# Side-chain swaps in a minibinder against a Leptospira STAS domain-containing protein

The target was a STAS domain-containing protein from Leptospira.

Target sequence: MAKLELQGKQGTVRFDNQLLDGYEKVFDEISDYASRGQFQNLILDLTSTRKITSSGVAKLLTLKNLMDHFGVKLEVMNLHPPLLDVLKKFKVDVMLKIRS

Starting binder sequence: SKKEEKLDEKIIKLLIKYNKKFGKGPNIIAPSKKLLKKAQKKMTKAFAKVFDIILEMNEDNPDEDYKKALKILNDFKKDLKKDVKEYKKIKKQ

Modelled complex:
């Protein structure tokens, strides 16, 4: 299961499944912490992520919008190249502002 | 095929446009956390369906898949406009 970890004003979420789909509980936690001003930036660590569903892609976009709403900088780290190719196909890398 | 690529590009341009409209509209204007979450679920559902269509576009009938994606996005656009008007009314109370 993914956990939201705080260190100062930096949040980190490490997705532990190879398939990024679901995770409603951790996304709800992110929303609660962001709404309380608990972090200024959020790192999504995709070290273990190998595949993503269409729902997962849409969820990342809505998370980006949520972080923008609360003024939280969203960063994606350790993105596996085949998964980056999927995100590029949909231009999601541009919408998430992922550096390649 | 080139036809599939052109239709995909048109849909992706609309996705980028409507993502921006959502970010400037309901994402900012929503009057409560509950309504913001509801608007985000609507966007997630609509975009997931469109991403499925792009991934599975039928080489034999890409125009039909394009029309399905376009309808989903047009319905999302109409709903987005309706939500913005409704949210503005709530804020004026």
């Amino acid at each position: 299961m993914a956990k939201l970890e705080l260190q100062g004003k930096q949040g980190t979420v490490r997705f532990d499944n190879q398939l990024l789909d679901g995770y409603e509980k951790v996304f709800d936690e992110i929303s609660d912490y962001a709404s309380r001003g608990q972090f200024q930036n959020l790192i999504l660590d995709l070290t273990s992520t190998r595949k993503i569903t269409s729902s997962g892609v849409a969820k990342l976009l809505t998370l980006k919008n949520l972080m923008d709403h609360f003024g939280v900088k969203l960063e994606v780290m350790n993105l596996h190249p085949p998964l980056l190719d999927v995100l590029k196909k949909f231009k999601v890398d541009v919408m998430l502002k992922i550096r390649s | 095929s080139k036809k599939e690529e052109k239709l995909d590009e048109k849909i992706i341009k609309l996705l980028i446009k409507y993502n921006k409209k959502f970010g400037k509209g309901p994402n900012i204007i929503a009057p409560s956390k509950k309504l913001l979450k509801k608007a985000q679920k609507k966007m997630t559902k609509a975009f997931a369906k469109v991403f499925d269509i792009i991934l599975e576009m039928n080489e034999d009938n890409p125009d039909e898949d394009y029309k399905k994606a376009l309808k989903i996005l047009n319905d999302f656009k109409k709903d987005l406009k309706k939500d913005v008007k409704e949210y503005k009314k709530i804020k004026k109370q």

All structures and binding outcomes were computed predictions, untested by experiment.

## Mutant 1: glutamine 40 to arginine, phenylalanine 51 to methionine

In the starting binder, the initial reference, Gln40 touched target Leu66, and Phe51 sat among target Ser54, Val57, Ala58, Leu61, Phe90 and Val92. Placed in the reference, these swaps seemed highly unfavorable to predicted binding and were dropped.

Arg40 formed salt bridges with target Glu24 and Asp28, but Met51 lost target Ala58, Leu61 and Phe90. A flexible chain probably filled this largely hydrophobic pocket less well than a ring.

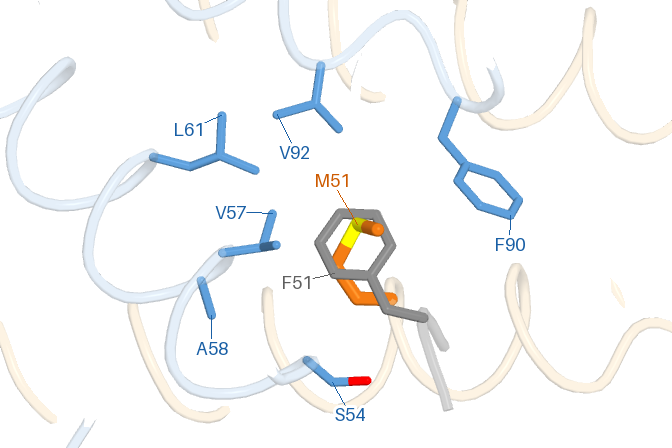
Binder phenylalanine 51 (gray) to methionine (orange), with target residues in blue, including Val57, Leu61 and Phe90. Each close-up shows one of several predicted models, with close polar atoms joined by dashes; only those that persist from model to model count as bonds in the text.

## Mutant 2: glutamine 40 to methionine, phenylalanine 47 to valine

Binder Gln40 lay against target Leu66, and binder Phe47 against target Leu61. On this prediction, the swaps would make binding much weaker.

Met40 touched target Thr62 and Leu66, while Val47 met target Ala58 instead of Leu61. Valine may have been too short to span the gap.

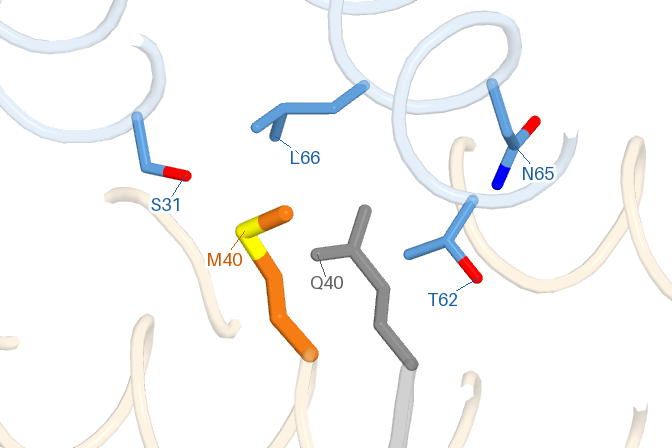
Glutamine 40 to methionine, with target Ser31, Thr62, Asn65 and Leu66.

## Mutant 3: aspartate 8 to leucine, lysine 33 to tyrosine

Asp8, in the binder's first helix, had no steady target contact; Lys33, in its second, formed a salt bridge with target Asp32. The predicted effect on binding was favorable, and this mutant became the reference.

Leu8 reached target Phe90. Tyr33 nestled against target Ser31, Ser35 and Phe70, hydrogen-bonding to the Asp32 side chain and the Ser31 and Asp32 backbones. Leucine plausibly extended the hydrophobic contact, while tyrosine suited a partly polar, partly aromatic patch. Their contributions could not be separated.

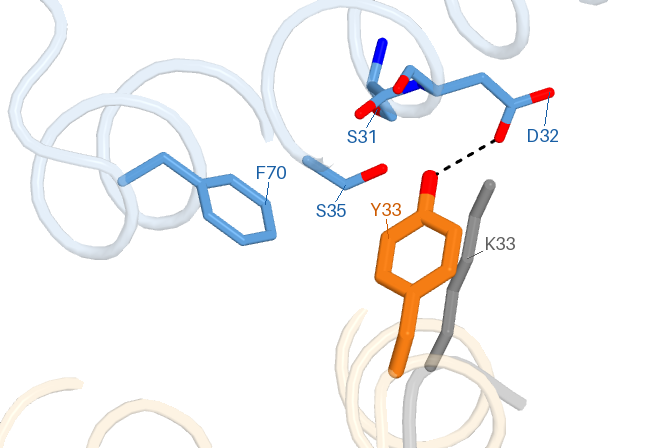
Lysine 33 to tyrosine, with target Ser31, Asp32, Ser35 and Phe70.

## Mutant 4: leucine 36 to asparagine, phenylalanine 47 to leucine

Binder Leu36 touched target Leu66 and His69, and binder Phe47 touched target Leu61. For these swaps, the model expected binding to fall sharply.

The binder shifted. Asn36 hydrogen-bonded to target His69 but left Leu66, and Leu47, like valine earlier, exchanged target Leu61 for Ala58. Poorer cover of both target leucines was a likely cause.

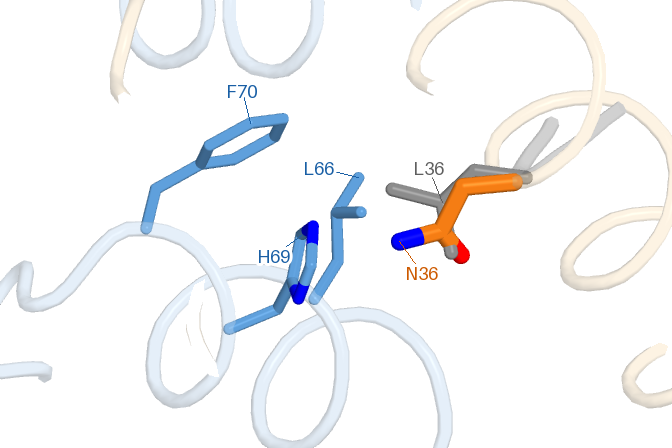
Leucine 36 to asparagine, with target Leu66, His69 and Phe70.

## Mutant 5: asparagine 27 to histidine, isoleucine 54 to glutamate

Binder Asn27 hydrogen-bonded to the backbone of target Asn65 and, through its own backbone, to target His69. Binder Ile54 rested on target Phe90. In the reference, the swaps appeared very unfavorable to modelled binding.

His27 held no steady contact, and Glu54 only grazed target Phe90. Lost hydrogen bonds and a charge beside an aromatic ring could both have contributed.

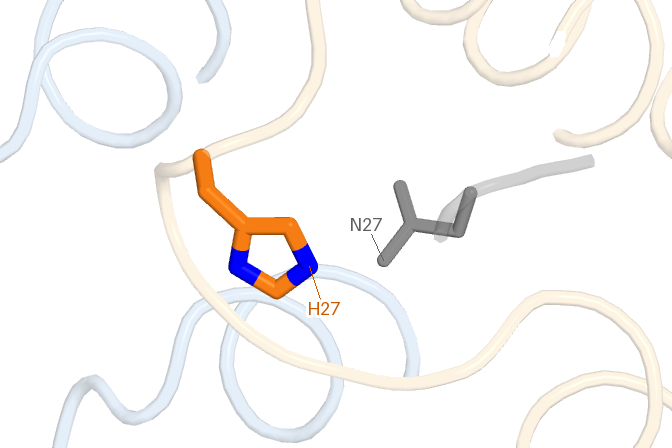
Asparagine 27 to histidine, with the old binder overlaid on the new pose and no target residue near enough to draw.

## Mutant 6: glutamine 40 to phenylalanine, aspartate 52 to alanine

In this reference, binder Gln40 touched target Thr62 and Leu66, and binder Asp52 hydrogen-bonded to target Ser54 through side chain and backbone. As predicted here, the swaps would weaken binding.

Phe40 kept both neighbors and added target Asn65, but Ala52 lost the hydrogen bonds. The extra packing perhaps failed to replace that polar anchor.

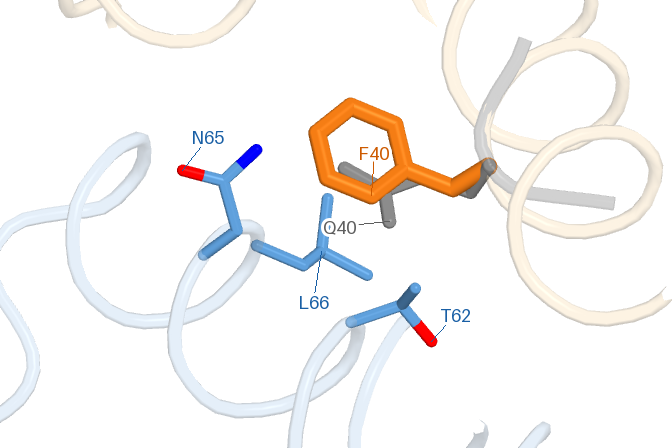
Glutamine 40 to phenylalanine, with target Thr62, Asn65 and Leu66.

## Mutant 7: asparagine 27 to serine, aspartate 52 to phenylalanine

Both binder residues made hydrogen bonds, Asn27 with target Asn65 and His69, and Asp52 with target Ser54. The computed effect on binding was unfavorable.

Ser27 merely brushed target Ser35 and Phe70, and Phe52 scarcely met target Ser54. Serine was probably too short to stand in for asparagine, and a phenyl ring could not bond as the carboxylate had.

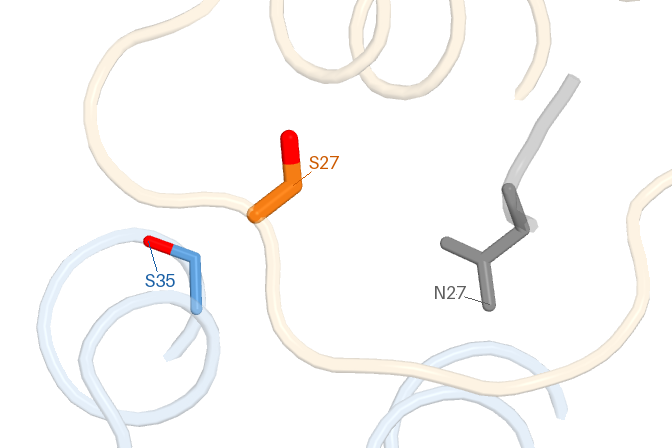
Asparagine 27 to serine, with target Ser35 and the old binder overlaid on the new pose.

## Mutant 8: asparagine 19 to serine, phenylalanine 51 to leucine

Binder Asn19 hydrogen-bonded to target Asn65 and touched Met95; binder Phe51 contacted target Ser54, Val57, Leu61 and Val92. The model expected a steep drop in binding.

Ser19 hardly reached either partner. Leu51 gained target Phe90 but lost Leu61 and Val92. As with methionine, the loss of target Leu61 suggested that this pocket preferred the aromatic ring.

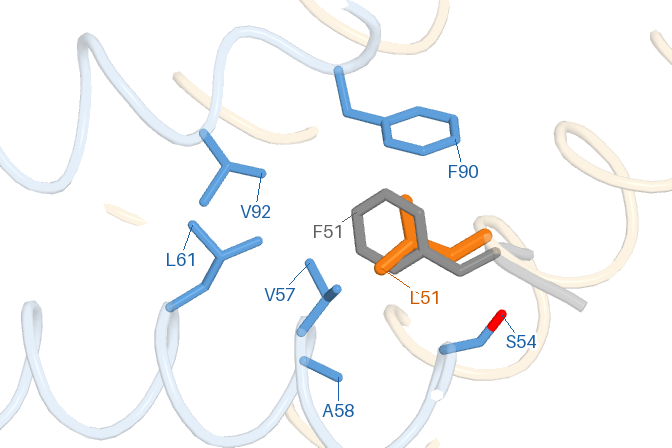
Phenylalanine 51 to leucine, with target residues including Val57, Leu61, Phe90 and Val92.

## Mutant 9: leucine 8 to glycine, aspartate 52 to serine

Binder Leu8 leaned on target Phe90, and binder Asp52 hydrogen-bonded to target Ser54. Introduced into the reference, the swaps seemed strongly unfavorable to predicted binding.

Both contacts became marginal, and binder Ile16 lost target Lys91 and Met95. Glycine removed a hydrophobic side chain and may have loosened the first helix, while serine, although polar, did not reproduce aspartate's bonds.

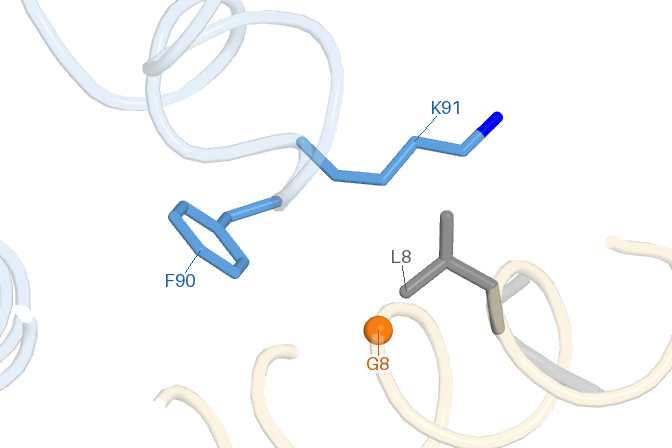
Leucine 8 to glycine, with target Phe90 and Lys91 and the old binder overlaid on the new pose.

## Mutant 10: phenylalanine 22 to tyrosine, alanine 48 to leucine

Binder Phe22 touched target Asn65, and binder Ala48 touched target Ser55. On this prediction, the swaps would make binding far weaker.

In a shifted pose, Tyr22 only skimmed target His69, and Leu48 met target Ser54 and Ser55. Leucine's bulk may have displaced the binder where alanine had fitted closely, although tyrosine could also have been responsible.

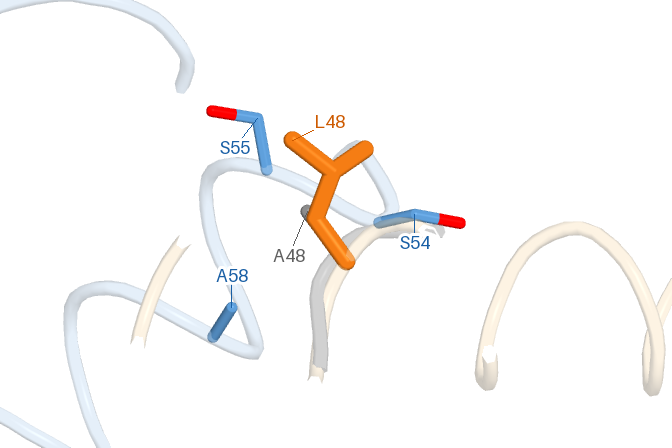
Alanine 48 to leucine, with target Ser54, Ser55 and Ala58.

## Mutant 11: leucine 36 to tyrosine, aspartate 52 to glutamate

Binder Leu36 contacted target Leu66 and His69, while binder Asp52 bonded to target Ser54. The modelled effect on binding was unfavorable.

Tyr36 kept only target Leu66, and Glu52 lost the hydrogen bonds. Because glutamate retained the charge, aspartate's geometry seemed to matter for those bonds.

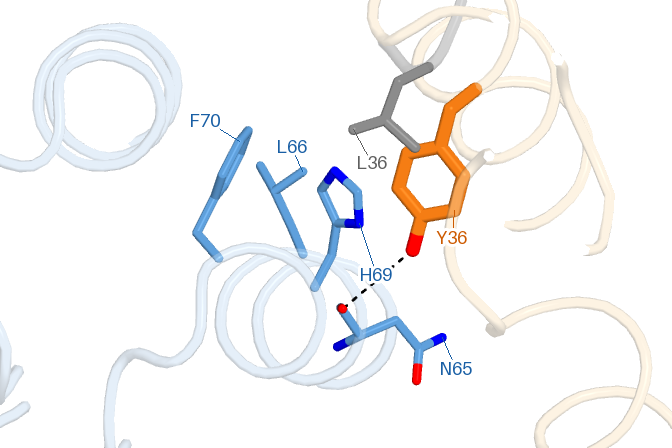
Leucine 36 to tyrosine, with target Asn65, Leu66, His69 and Phe70.

## Mutant 12: isoleucine 28 to leucine, glutamate 64 to lysine

Neither Ile28, in the binder's first helix, nor Glu64, in its third, steadily touched the target. The model expected binding to rise, and both swaps were carried into the new reference.

Leu28 just brushed target His69, and Lys64 made no steady contact. Binder Asp52 gained packing against target Ser54, while binder Lys37 lost a salt bridge to target Asp32. These contacts did not explain the gain.

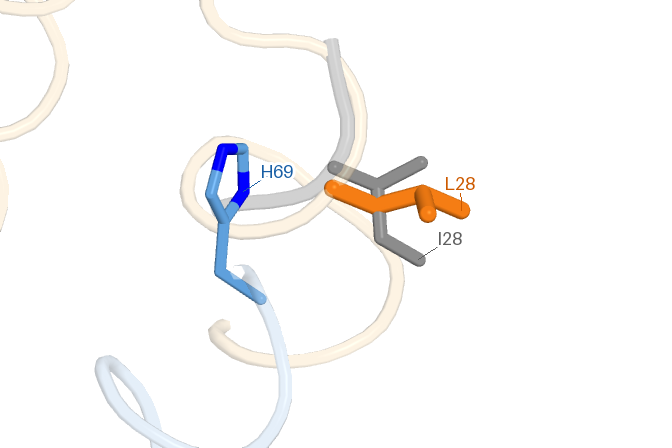
Isoleucine 28 to leucine, with target His69.

## Mutant 13: tyrosine 33 to lysine, glutamine 40 to glutamate

Binder Tyr33 engaged target Ser31, Asp32, Ser35 and Phe70; binder Gln40 touched target Thr62 and Leu66. In the new reference, these swaps appeared unfavorable to predicted binding.

Lys33 retained only target Ser35. Glu40 formed a salt bridge with target Lys59 and a hydrogen bond with Thr62, but left Leu66. Losing tyrosine's network probably outweighed the new bonds, consistent with mutant 3.

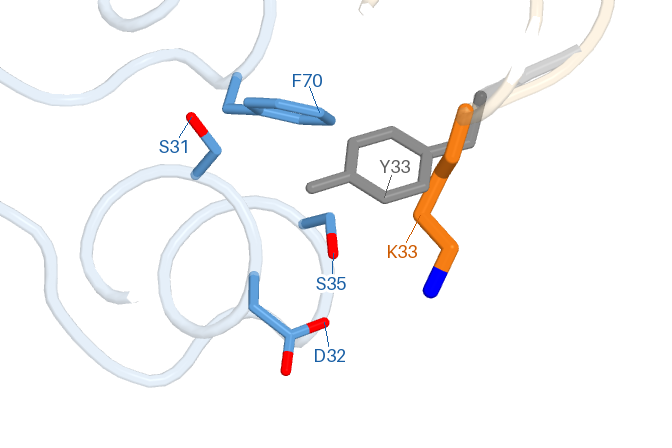
Tyrosine 33 to lysine, with target Ser31, Asp32, Ser35 and Phe70.

## Mutant 14: leucine 15 to glycine, glutamine 40 to histidine

Binder Leu15 lightly touched target Met95, and binder Gln40 lay against target Thr62 and Leu66. By this prediction, the swaps would weaken binding.

His40 kept both contacts, and Gly15 grazed target Asn65. Binder Ile12 lost target Phe90, and binder Ile16 lost target Lys91, suggesting that glycine unsettled the first helix.

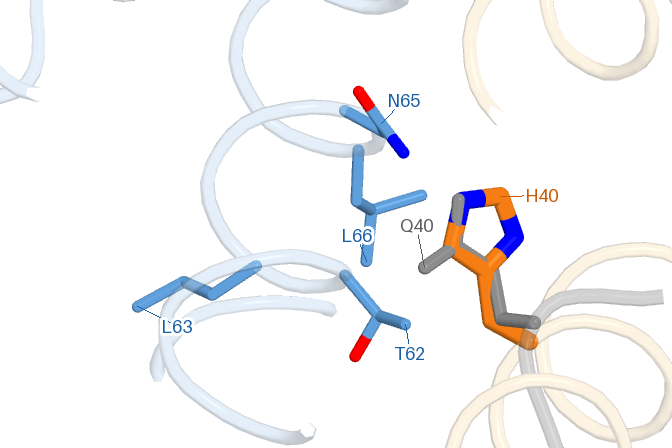
Glutamine 40 to histidine, with target Thr62, Leu63, Asn65 and Leu66.

## Mutant 15: tyrosine 18 to phenylalanine, glutamine 40 to histidine

Binder Tyr18 had no lasting target contact, whereas binder Gln40 touched target Thr62 and Leu66. The predicted effect on binding was highly unfavorable.

Phe18 likewise made no steady contact, and His40 exchanged target Thr62 for Asn65, against which binder Asn27 no longer packed. Such modest changes did not account for so large a loss.

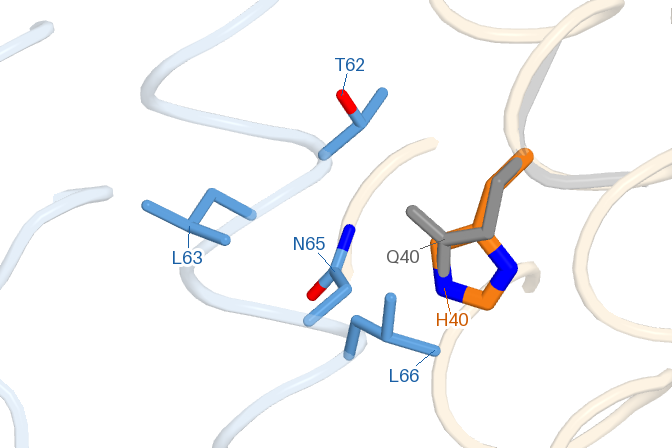
Glutamine 40 to histidine, beside target Thr62, Leu63, Asn65 and Leu66.

## Mutant 16: isoleucine 12 to glutamate, glutamine 40 to histidine

Binder Ile12 rested on target Phe90 and Lys91, and binder Gln40 on target Thr62 and Leu66. For this pair, the model expected binding to fall.

His40 kept its neighbors, but the pose shifted. Glu12 moved to target Met95, and binder Ile16 lost target Lys91 and Met95. A carboxylate was probably ill-suited to this largely nonpolar contact.

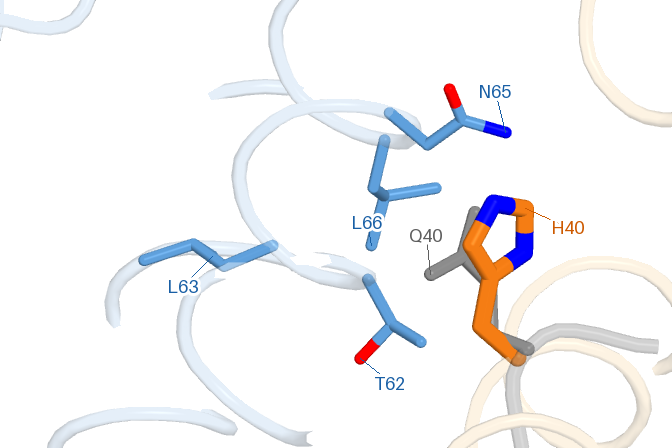
Glutamine 40 to histidine, shown with target Thr62, Leu63, Asn65 and Leu66.

## Mutant 17: leucine 15 to glycine, lysine 92 to alanine

Binder Leu15 grazed target Met95, and Lys92, in the binder's third helix, had no steady contact. Placed in the reference, the swaps seemed unfavorable to computed binding.

Gly15 scarcely reached target Asn65, and Ala92 gained no contact. The binder shifted, moving its Ile12 from target Phe90 and Lys91 to Leu61 and Met95. As in mutant 14, glycine may have destabilized the first helix.

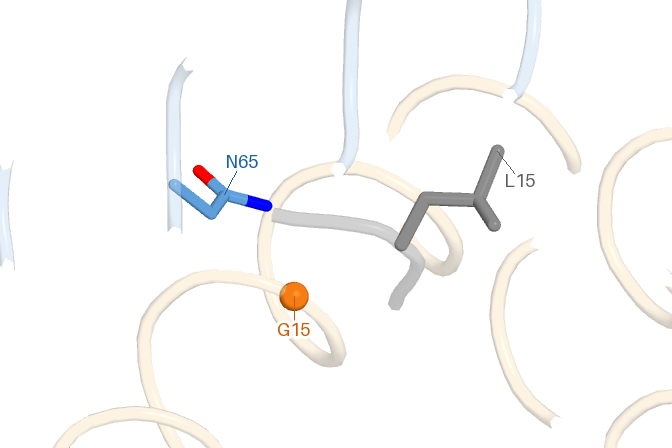
Leucine 15 to glycine, with target Asn65 and the old binder overlaid on the new pose.

## The final design and what the predictions favored

Mutant 12 was the best design, predicted to bind far better than the start, with a confidently modelled interface. It carried aspartate 8 to leucine, isoleucine 28 to leucine, lysine 33 to tyrosine and glutamate 64 to lysine.

Final binder sequence: SKKEEKLLEKIIKLLIKYNKKFGKGPNLIAPSYKLLKKAQKKMTKAFAKVFDIILEMNEDNPDKDYKKALKILNDFKKDLKKDVKEYKKIKKQ

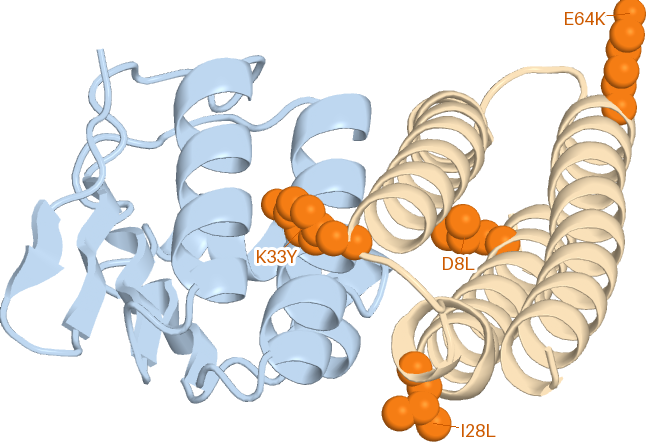
The final complex, with the target pale blue, the binder pale orange and side chains differing from the start as orange spheres.

Because swaps came in pairs, preferences at single positions remained inferences. On the binder's first helix, the predictions favored aliphatic Leu8, Ile12 and Ile16 over the target patch of Phe90, Lys91 and Met95. They also favored hydrogen-bonding asparagines at binder positions 19 and 27, with Phe22, around target Asn65.

On the second helix, they favored Tyr33, which combined hydrogen bonding at target Asp32 with packing at Phe70, and Leu36 against target Leu66. Aromatic binder residues Phe47 and Phe51 covered target Leu61, small Ala48 fitted against target Ser55, and Asp52 alone among the variants at its position hydrogen-bonded to target Ser54. No mutant replacing binder Gln40 improved, even with new salt bridges.

The predictions argued against glycine at binder positions 8 and 15, glutamate at 12 and 54, bulk at 48, and nonaromatic side chains at 47 and 51.